Refining a nanobody against an mRNA interferase

The starting design was a 125-residue nanobody set against strands and loops of an mRNA interferase from the Terrabacteria group. None of these binders was made or assayed; all structures and binding outcomes were computed.

Target: MSAARPLLRRGHIVLVDLDPTVGSEAAKTRPAIVVGNNTANAAASRSERGVITVVPLTSNTGRVHEFQVLVTARESGLPRDSKAQAEQVRTVAVSRVTSVVGWLGAEQMGAVDDALRLHLAL

Starting design: QVQLQESGGGLVQPGGSLRLSCAASGFPLSKYNMSWVRQAPGEGREWVSYINSGGDNTYYADSVKGRFTIARDNVKNTLYLLMDSLKSDDTAVYYCARNAFDFRGGDYSNGKPVWGQGTQVTVSS

Computed backbone of the complex, before any changes:
Amino acid sequence: MSAARPLLRRGHIVLVDLDPTVGSEAAKTRPAIVVGNNTANAAASRSERGVITVVPLTSNTGRVHEFQVLVTARESGLPRDSKAQAEQVRTVAVSRVTSVVGWLGAEQMGAVDDALRLHLAL
Amino acid sequence: QVQLQESGGGLVQPGGSLRLSCAASGFPLSKYNMSWVRQAPGEGREWVSYINSGGDNTYYADSVKGRFTIARDNVKNTLYLLMDSLKSDDTAVYYCARNAFDFRGGDYSNGKPVWGQGTQVTVSS
């Protein structure tokens, strides 16, 4: 397989290598939702050192806070129900993205947008 | 042991149709989410379609929406991409990919897709 970088768009669910991590940040390879705008995503795809903005997903869905979004396996295409942790929004180097594994539709992305606004006091 | 083999590519004229097949061996297709990914010369990989393990949730990139259909046949252990209204921009090597997740420790962990070898689709008059 060539070393070509994936073409990423807002709403894609990607697998991201998050090693090494610090503190309570999500660790190891995790699915994450691309939440940055598509102009920025296109620019990152063209750069070896570009970054994207993501919201991590976890299959630990026991408690879903107001700044988190429950996403069913059916809605996301993931193998388990997950929650989007808007409070852990972060940038990652595009080189840490290994694959696209799902995506969210407009309604689910709207919920993620609301969770981000709540968490960030916007 | 785990293998994906694409077939059905070839040369087709603009406006034509093709059906790509991806035969899976070494694992049951019904347990995995699957993707079709294409790569044109000099370009990045584009995820063109995705289907969840149950078959009831599908995704299409805007560039192919309305023209391509992903389907699976769990009895034949085969994934399909039905391509209609082909355009020169659809010229690419098409790969199927098994999306992998590893839930060691009770949450997501390392998982890497399994790729096929690819099949060439060329749309030219």
């Amino acid at each position: 397989m060539s070393a070509a970088r994936p073409l990423l768009r807002r709403g894609h669910i990607v697998l991201v290598d998050l090693d090494p991590t610090v503190g309570s940040e999500a660790a190891k390879t995790r699915p994450a939702i691309v939440v940055g705008n598509n102009t920025a995503n296109a620019a990152a795809s063209r750069s070896e050192r570009g970054v994207i903005t993501v919201v991590p997903l976890t299959s630990n869905t026991g408690r879903v806070h107001e700044f988190q979004v429950l996403v069913t396996a059916r809605e996301s295409g993931l193998p388990r129900d997950s929650k989007a942790q808007a409070e852990q929004v972060r940038t990652v180097a595009v080189s840490r993205v290994t694959s696209v594994v799902g995506w969210l539709g407009a309604e689910q992305m709207g919920a993620v947008d609301d969770a981000l606004r709540l968490h960030l006091a916007l | 042991q785990v293998q994906l083999q694409e077939s059905g590519g070839g040369l087709v004229q603009p406006g034509g149709s093709l059906r790509l097949s991806c035969a899976a061996s070494g694992f049951p297709l019904s347990k995995y989410n699957m993707s079709w990914v294409r790569q044109a010369p000099g370009e990045g990989r584009e995820w063109v379609s995705y289907i969840n393990s149950g078959g009831d949730n599908t995704y299409y990139a805007d560039s192919v929406k309305g023209r391509f259909t992903i389907a699976r046949d769990n009895v034949k252990n085969t994934l399909y991409l039905l391509m209609d209204s082909l355009k020169s921009d659809d010229t690419a090597v098409y790969y199927c990919a098994r999306n992998a997740f590893d839930f060691r420790g009770g949450d997501y962990s390392n998982g890497k897709p399994v790729w096929g070898q690819g099949t060439q689709v060329t749309v030219s008059s």

Numbering runs sequentially along each chain. The binder's framework R45 paired backbones with target L7, and framework W47 lay against target S99 and V100. CDR2 met the surface around target W103, while CDR3 covered target L15, P31, L78, P79 and V101 and reached their polar neighbors. Each step began from the best design so far, called the parent.

1. The first step changed A to L at position 100 and F to T at position 103. Alanine had grazed target L15; phenylalanine had rested on target P79 and R80. Introduced into the parent, the pair produced no net change in predicted binding and was not kept. Leucine found no steady partner, while threonine retained the contact with P79.

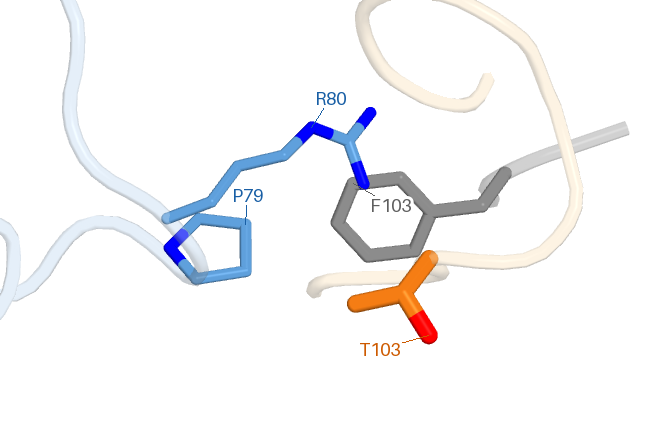
F to T at position 103 near target P79 and R80, with the old side chain gray, the new orange and the target blue. Here and below, any dashes link polar atoms that lie close in one sampled model; some don't hold up in repeat predictions, and the text doesn't count them.

2. F to Y at position 101 accompanied Y to F at position 108. Phenylalanine had touched target L15, L78, P79 and V101; tyrosine had packed around target P31 and hydrogen-bonded to S82. The variant lost predicted affinity. Its placement was uncertain, but adding a hydroxyl in nonpolar surroundings or removing a bonded one could have been costly.

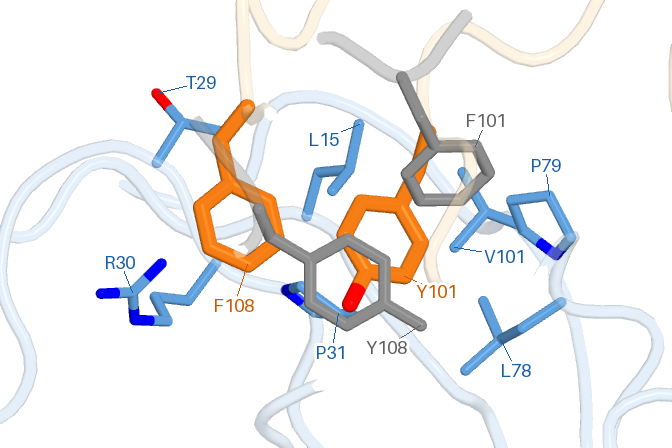
F to Y at position 101 and Y to F at position 108, overlaid near target L15, P31 and P79.

3. Next came N to S at position 57 and S to E at position 109. Asparagine had hydrogen-bonded to the backbone of target R74; serine had brushed target T29 and R30. Binding was expected to be weaker than the parent's. No reliable complex emerged, though a shorter residue 57 might have missed that backbone.

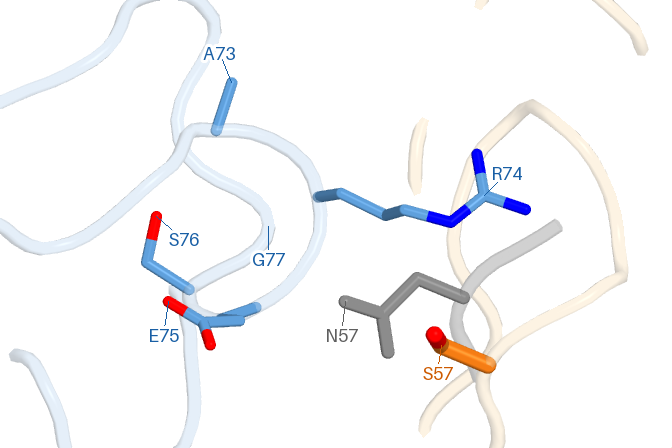
N to S at position 57 near target R74 and G77.

4. This step changed D to E at position 107 and S to L at position 109. Aspartate had salt-bridged to target R30 and hydrogen-bonded to T58 and S59; serine had made only marginal contact. Predicted binding was on par with that of the parent, which was retained. Glutamate paired with target K28 instead, perhaps compensating, while leucine only skimmed target A27 and T29.

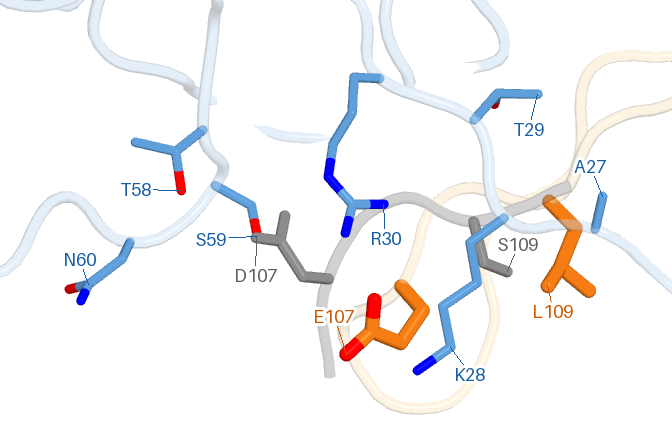
D to E at position 107 and S to L at position 109 near target K28, T29 and R30.

5. Y to L at position 59 replaced a ring that lay against target W103. Computationally, this binder bound unfavorably compared with the parent. It could not be placed with confidence; leucine may have been too short to cover the tryptophan.

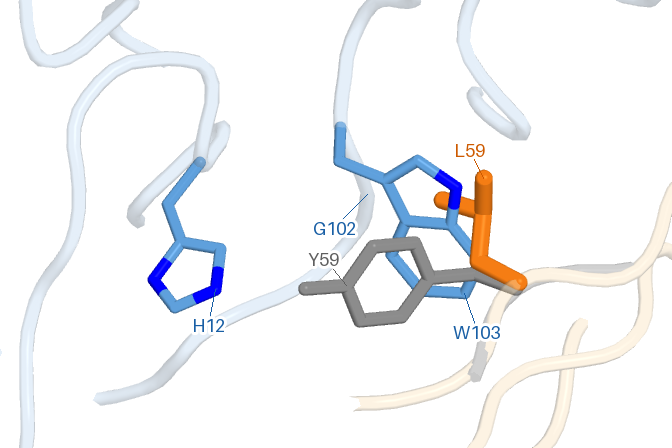
Y to L at position 59, overlaid near target H12 and W103.

6. D to L at position 107 replaced the partner of target R30, T58 and S59. In the prediction, the variant looked like a worse binder than the parent. Its contacts were unresolved, but since glutamate had been tolerated, the missing negative charge was a plausible cause.

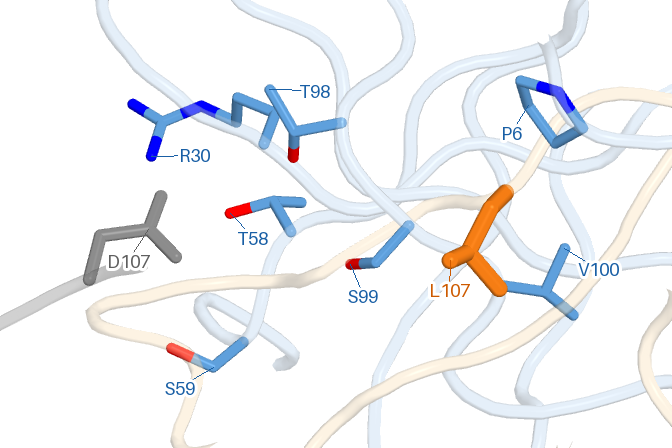
D to L at position 107, overlaid near target R30, T58 and S59.

7. Y to R at position 59 again altered the neighbor of target W103. The substitution produced a gain in predicted binding and was carried forward. Arginine lay along W103 and hydrogen-bonded to its backbone, suggesting that a long side chain tipped with hydrogen-bond donors suited this site. Elsewhere, binder D62 gained a salt bridge to target R9, although binder Y50 lost a hydrogen bond.

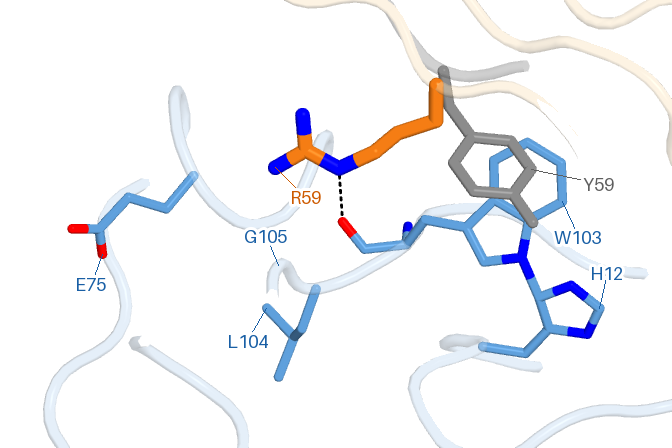
Y to R at position 59 near target E75 and W103.

8. Three substitutions came together: N to I at position 99, F to Y at position 101 and F to S at position 103. The old residues had touched target V101, the patch around L78, and R80, respectively. The variant lost much predicted affinity and had no dependable pose. Tyrosine at 101 was a suspect shared with step 2, but was never isolated.

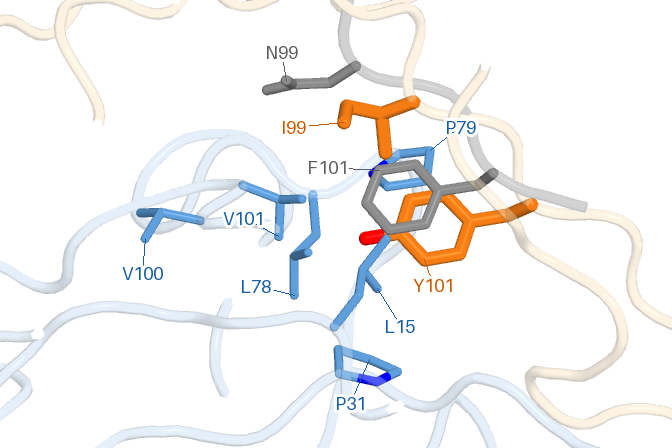
N to I at position 99 and F to Y at position 101 near target L15, P79 and V101.

9. R to Y at position 59 joined D to E at position 107 and S to I at position 109. Arginine had engaged target W103, aspartate target R30, and serine, faintly, target T29. Binding was expected to be far weaker than the parent's. The geometry was uncertain, but undoing step 7 probably contributed.

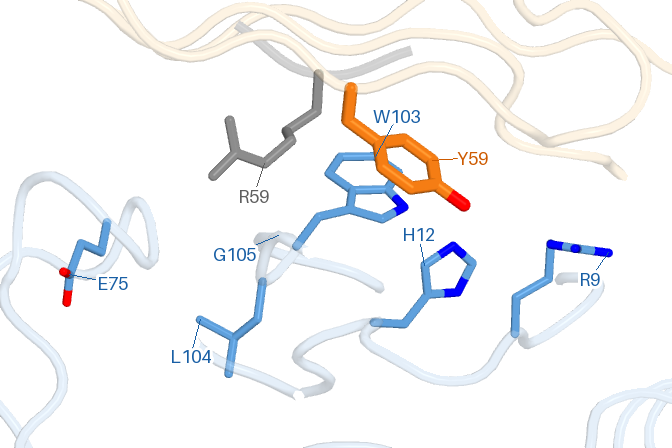
R to Y at position 59 near target R9, E75 and W103.

10. G to N at position 54, which lacked a steady contact, was paired with R to Y at position 59, beside target W103. Predicted binding was far worse than that of the parent. No trustworthy arrangement emerged. Losing arginine likely mattered, and replacing a flexible glycine may have strained CDR2.

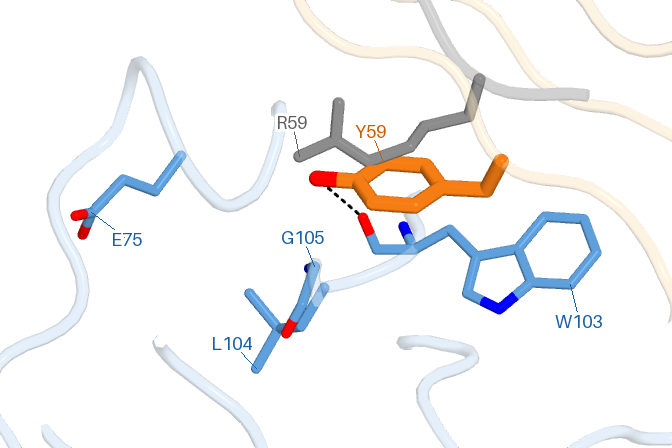
R to Y at position 59 near target W103, L104 and G105.

11. The next substitutions were S to D at position 35 and F to L at position 103. Serine had grazed target V100, and phenylalanine had leaned on target R80. Computationally, the variant bound very unfavorably compared with the parent. Its pose was unsettled. Because position 103 had tolerated threonine, a charge buried near V100 seemed the likelier cause.

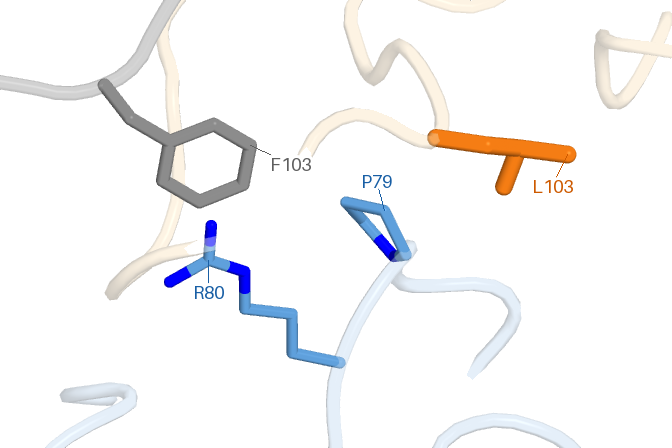
F to L at position 103, overlaid near target P79 and R80.

12. A to P at position 100 altered a residue that scarcely reached target L15. As modelled, the variant looked like a worse binder than the parent. Proline packed against L15, but binder R59 lost its hydrogen bond to target W103 and binder D62 its salt bridge. The rigid ring may have shifted how the nanobody sat.

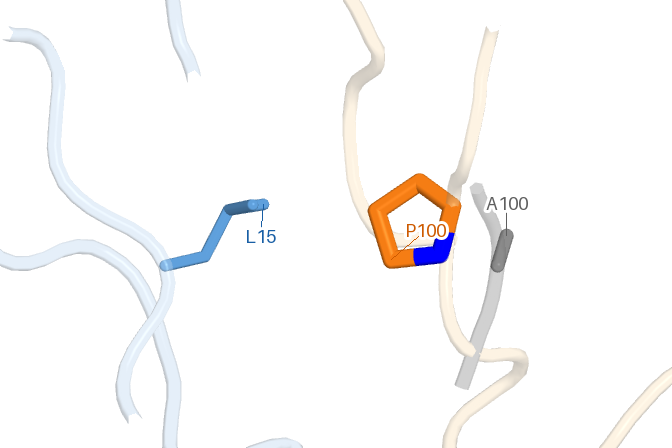
A to P at position 100 near target L15.

13. R to W at position 59 replaced the side chain that both touched target W103 and bonded to its backbone. The substitution produced a loss in predicted binding. Tryptophan contacted target H12 and W103 without that hydrogen bond. Together with the leucine and tyrosine results, this suggested that packing alone could not match arginine.

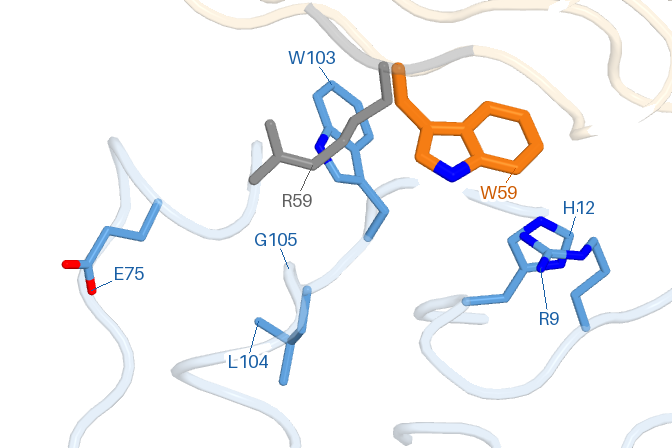
R to W at position 59 near target H12 and W103.

14. This step changed N to V at position 99, against target V101, and R to S at position 104, which had no steady partner. The variant gained predicted affinity and became the parent. The contacts were unchanged and did not explain the gain. Valine may have better matched its nonpolar neighbor, but neither substitution was tried alone.

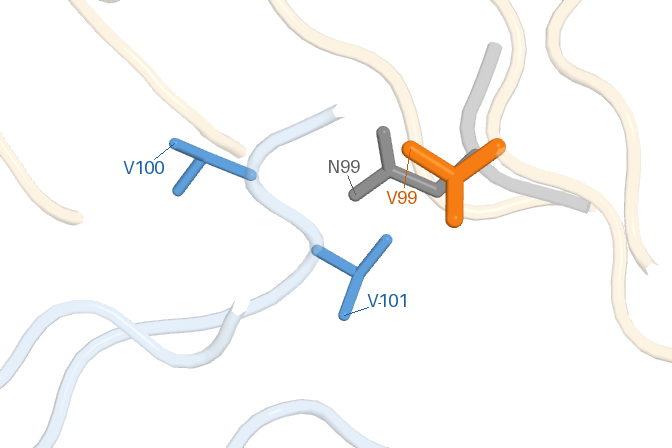
N to V at position 99 near target V100 and V101.

15. N to S at position 52 came with N to E at position 57. The former asparagine had brushed target G77; the latter had bonded to the backbone of target R74. Binding was expected to be weaker than the parent's. Serine made no lasting contact, and glutamate hardly reached R74. As in step 3, losing the amide donor at 57 was a plausible cause.

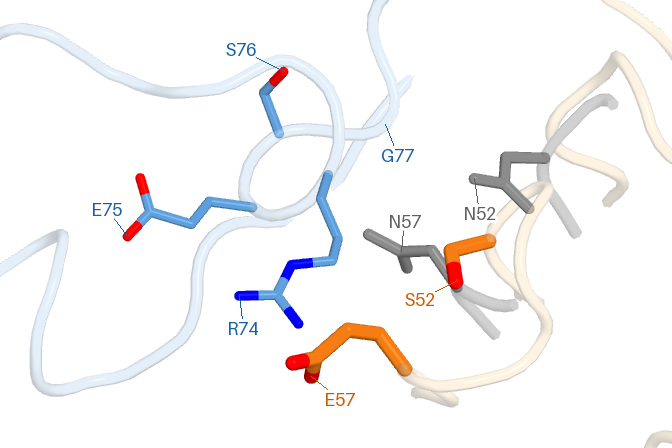
N to S at position 52 and N to E at position 57 near target R74 and G77.

16. G to D at position 54, D to F at position 56 and P to T at position 113 were combined. Glycine had lacked a partner, aspartate had salt-bridged to target R74, and proline had rested on target S99. Predicted binding was better than the parent's, and all three were kept. Residues 54 and 56 only grazed R74, while threonine hydrogen-bonded to S99 and binder G111 paired backbones with target T29. These bonds may have outweighed the lost salt bridge.

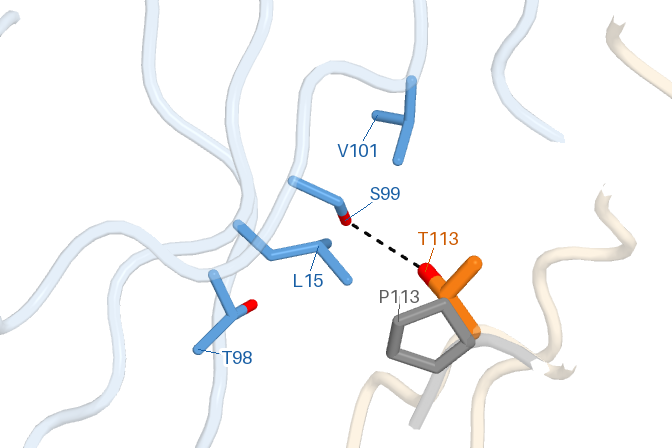
P to T at position 113 near target T98 and S99.

17. L to F at position 29 and D to I at position 102 replaced two residues without steady target contacts. Computationally, this binder bound far more favorably than the parent and succeeded it. Phenylalanine stayed off the target, whereas isoleucine settled against target L15, P31, P79 and V101. Covering that hydrophobic patch probably helped, although the substitutions were not separated.

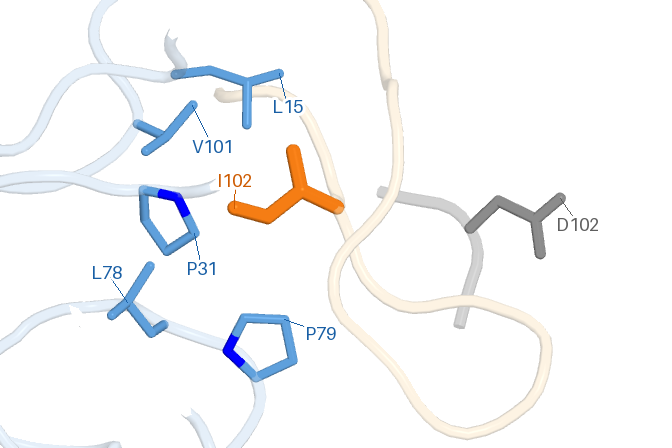
D to I at position 102, overlaid near target L15, P31, P79 and V101.

18. I to L at position 102, on that patch, accompanied F to W at position 103, on target P79 and R80. In the prediction, the variant looked like a worse binder than the parent. Leucine reached only P79, and tryptophan held no steady contact, suggesting that shape mattered as well as hydrophobicity.

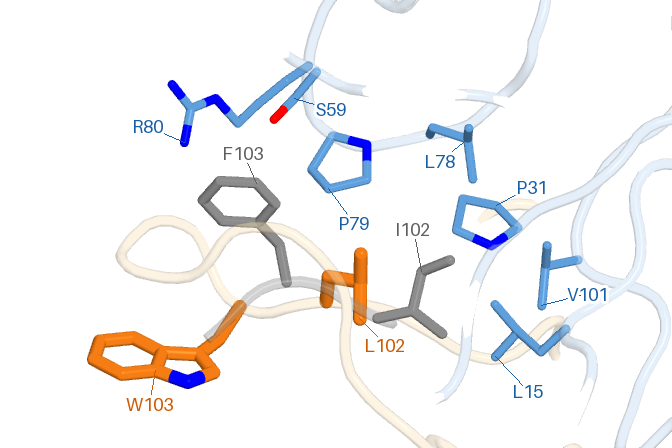
I to L at position 102 and F to W at position 103 near target L15, P79 and R80.

The best design came from step 17 and was predicted to bind far better than the start. It carried the new residues F29, D54, F56, R59, V99, I102, S104 and T113. In its final, confidently modelled complex, binder R59 also salt-bridged to target E75, and binder D54 and F56 engaged target R74.

Final design: QVQLQESGGGLVQPGGSLRLSCAASGFPFSKYNMSWVRQAPGEGREWVSYINSDGFNTRYADSVKGRFTIARDNVKNTLYLLMDSLKSDDTAVYYCARVAFIFSGGDYSNGKTVWGQGTQVTVSS

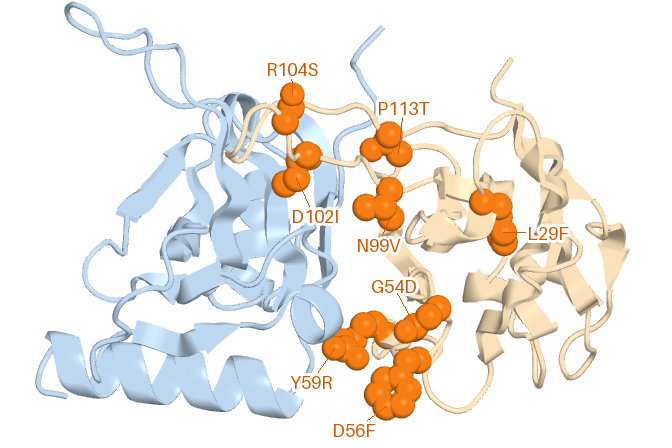
The final complex, with the target pale blue, the binder pale orange and the substituted side chains as orange spheres.

For this target, the predictions favored a hydrophobic CDR3 face, with V99, F101, I102 and F103 spread over target L15, P31, P79 and V101, and binder Y108 offering its hydroxyl to target S82. Around target W103, they favored arginine at binder position 59, alongside the binder's aromatic W47 and Y50. Binder N33, R45 and N57 supplied hydrogen bonds to the target backbone. The predictions disfavored leucine, tyrosine or tryptophan at 59, proline at 100 and, in the starting design, leucine at 107. Combined substitutions argued more tentatively against aspartate at 35, tyrosine at 101, and replacing binder N57 or I102.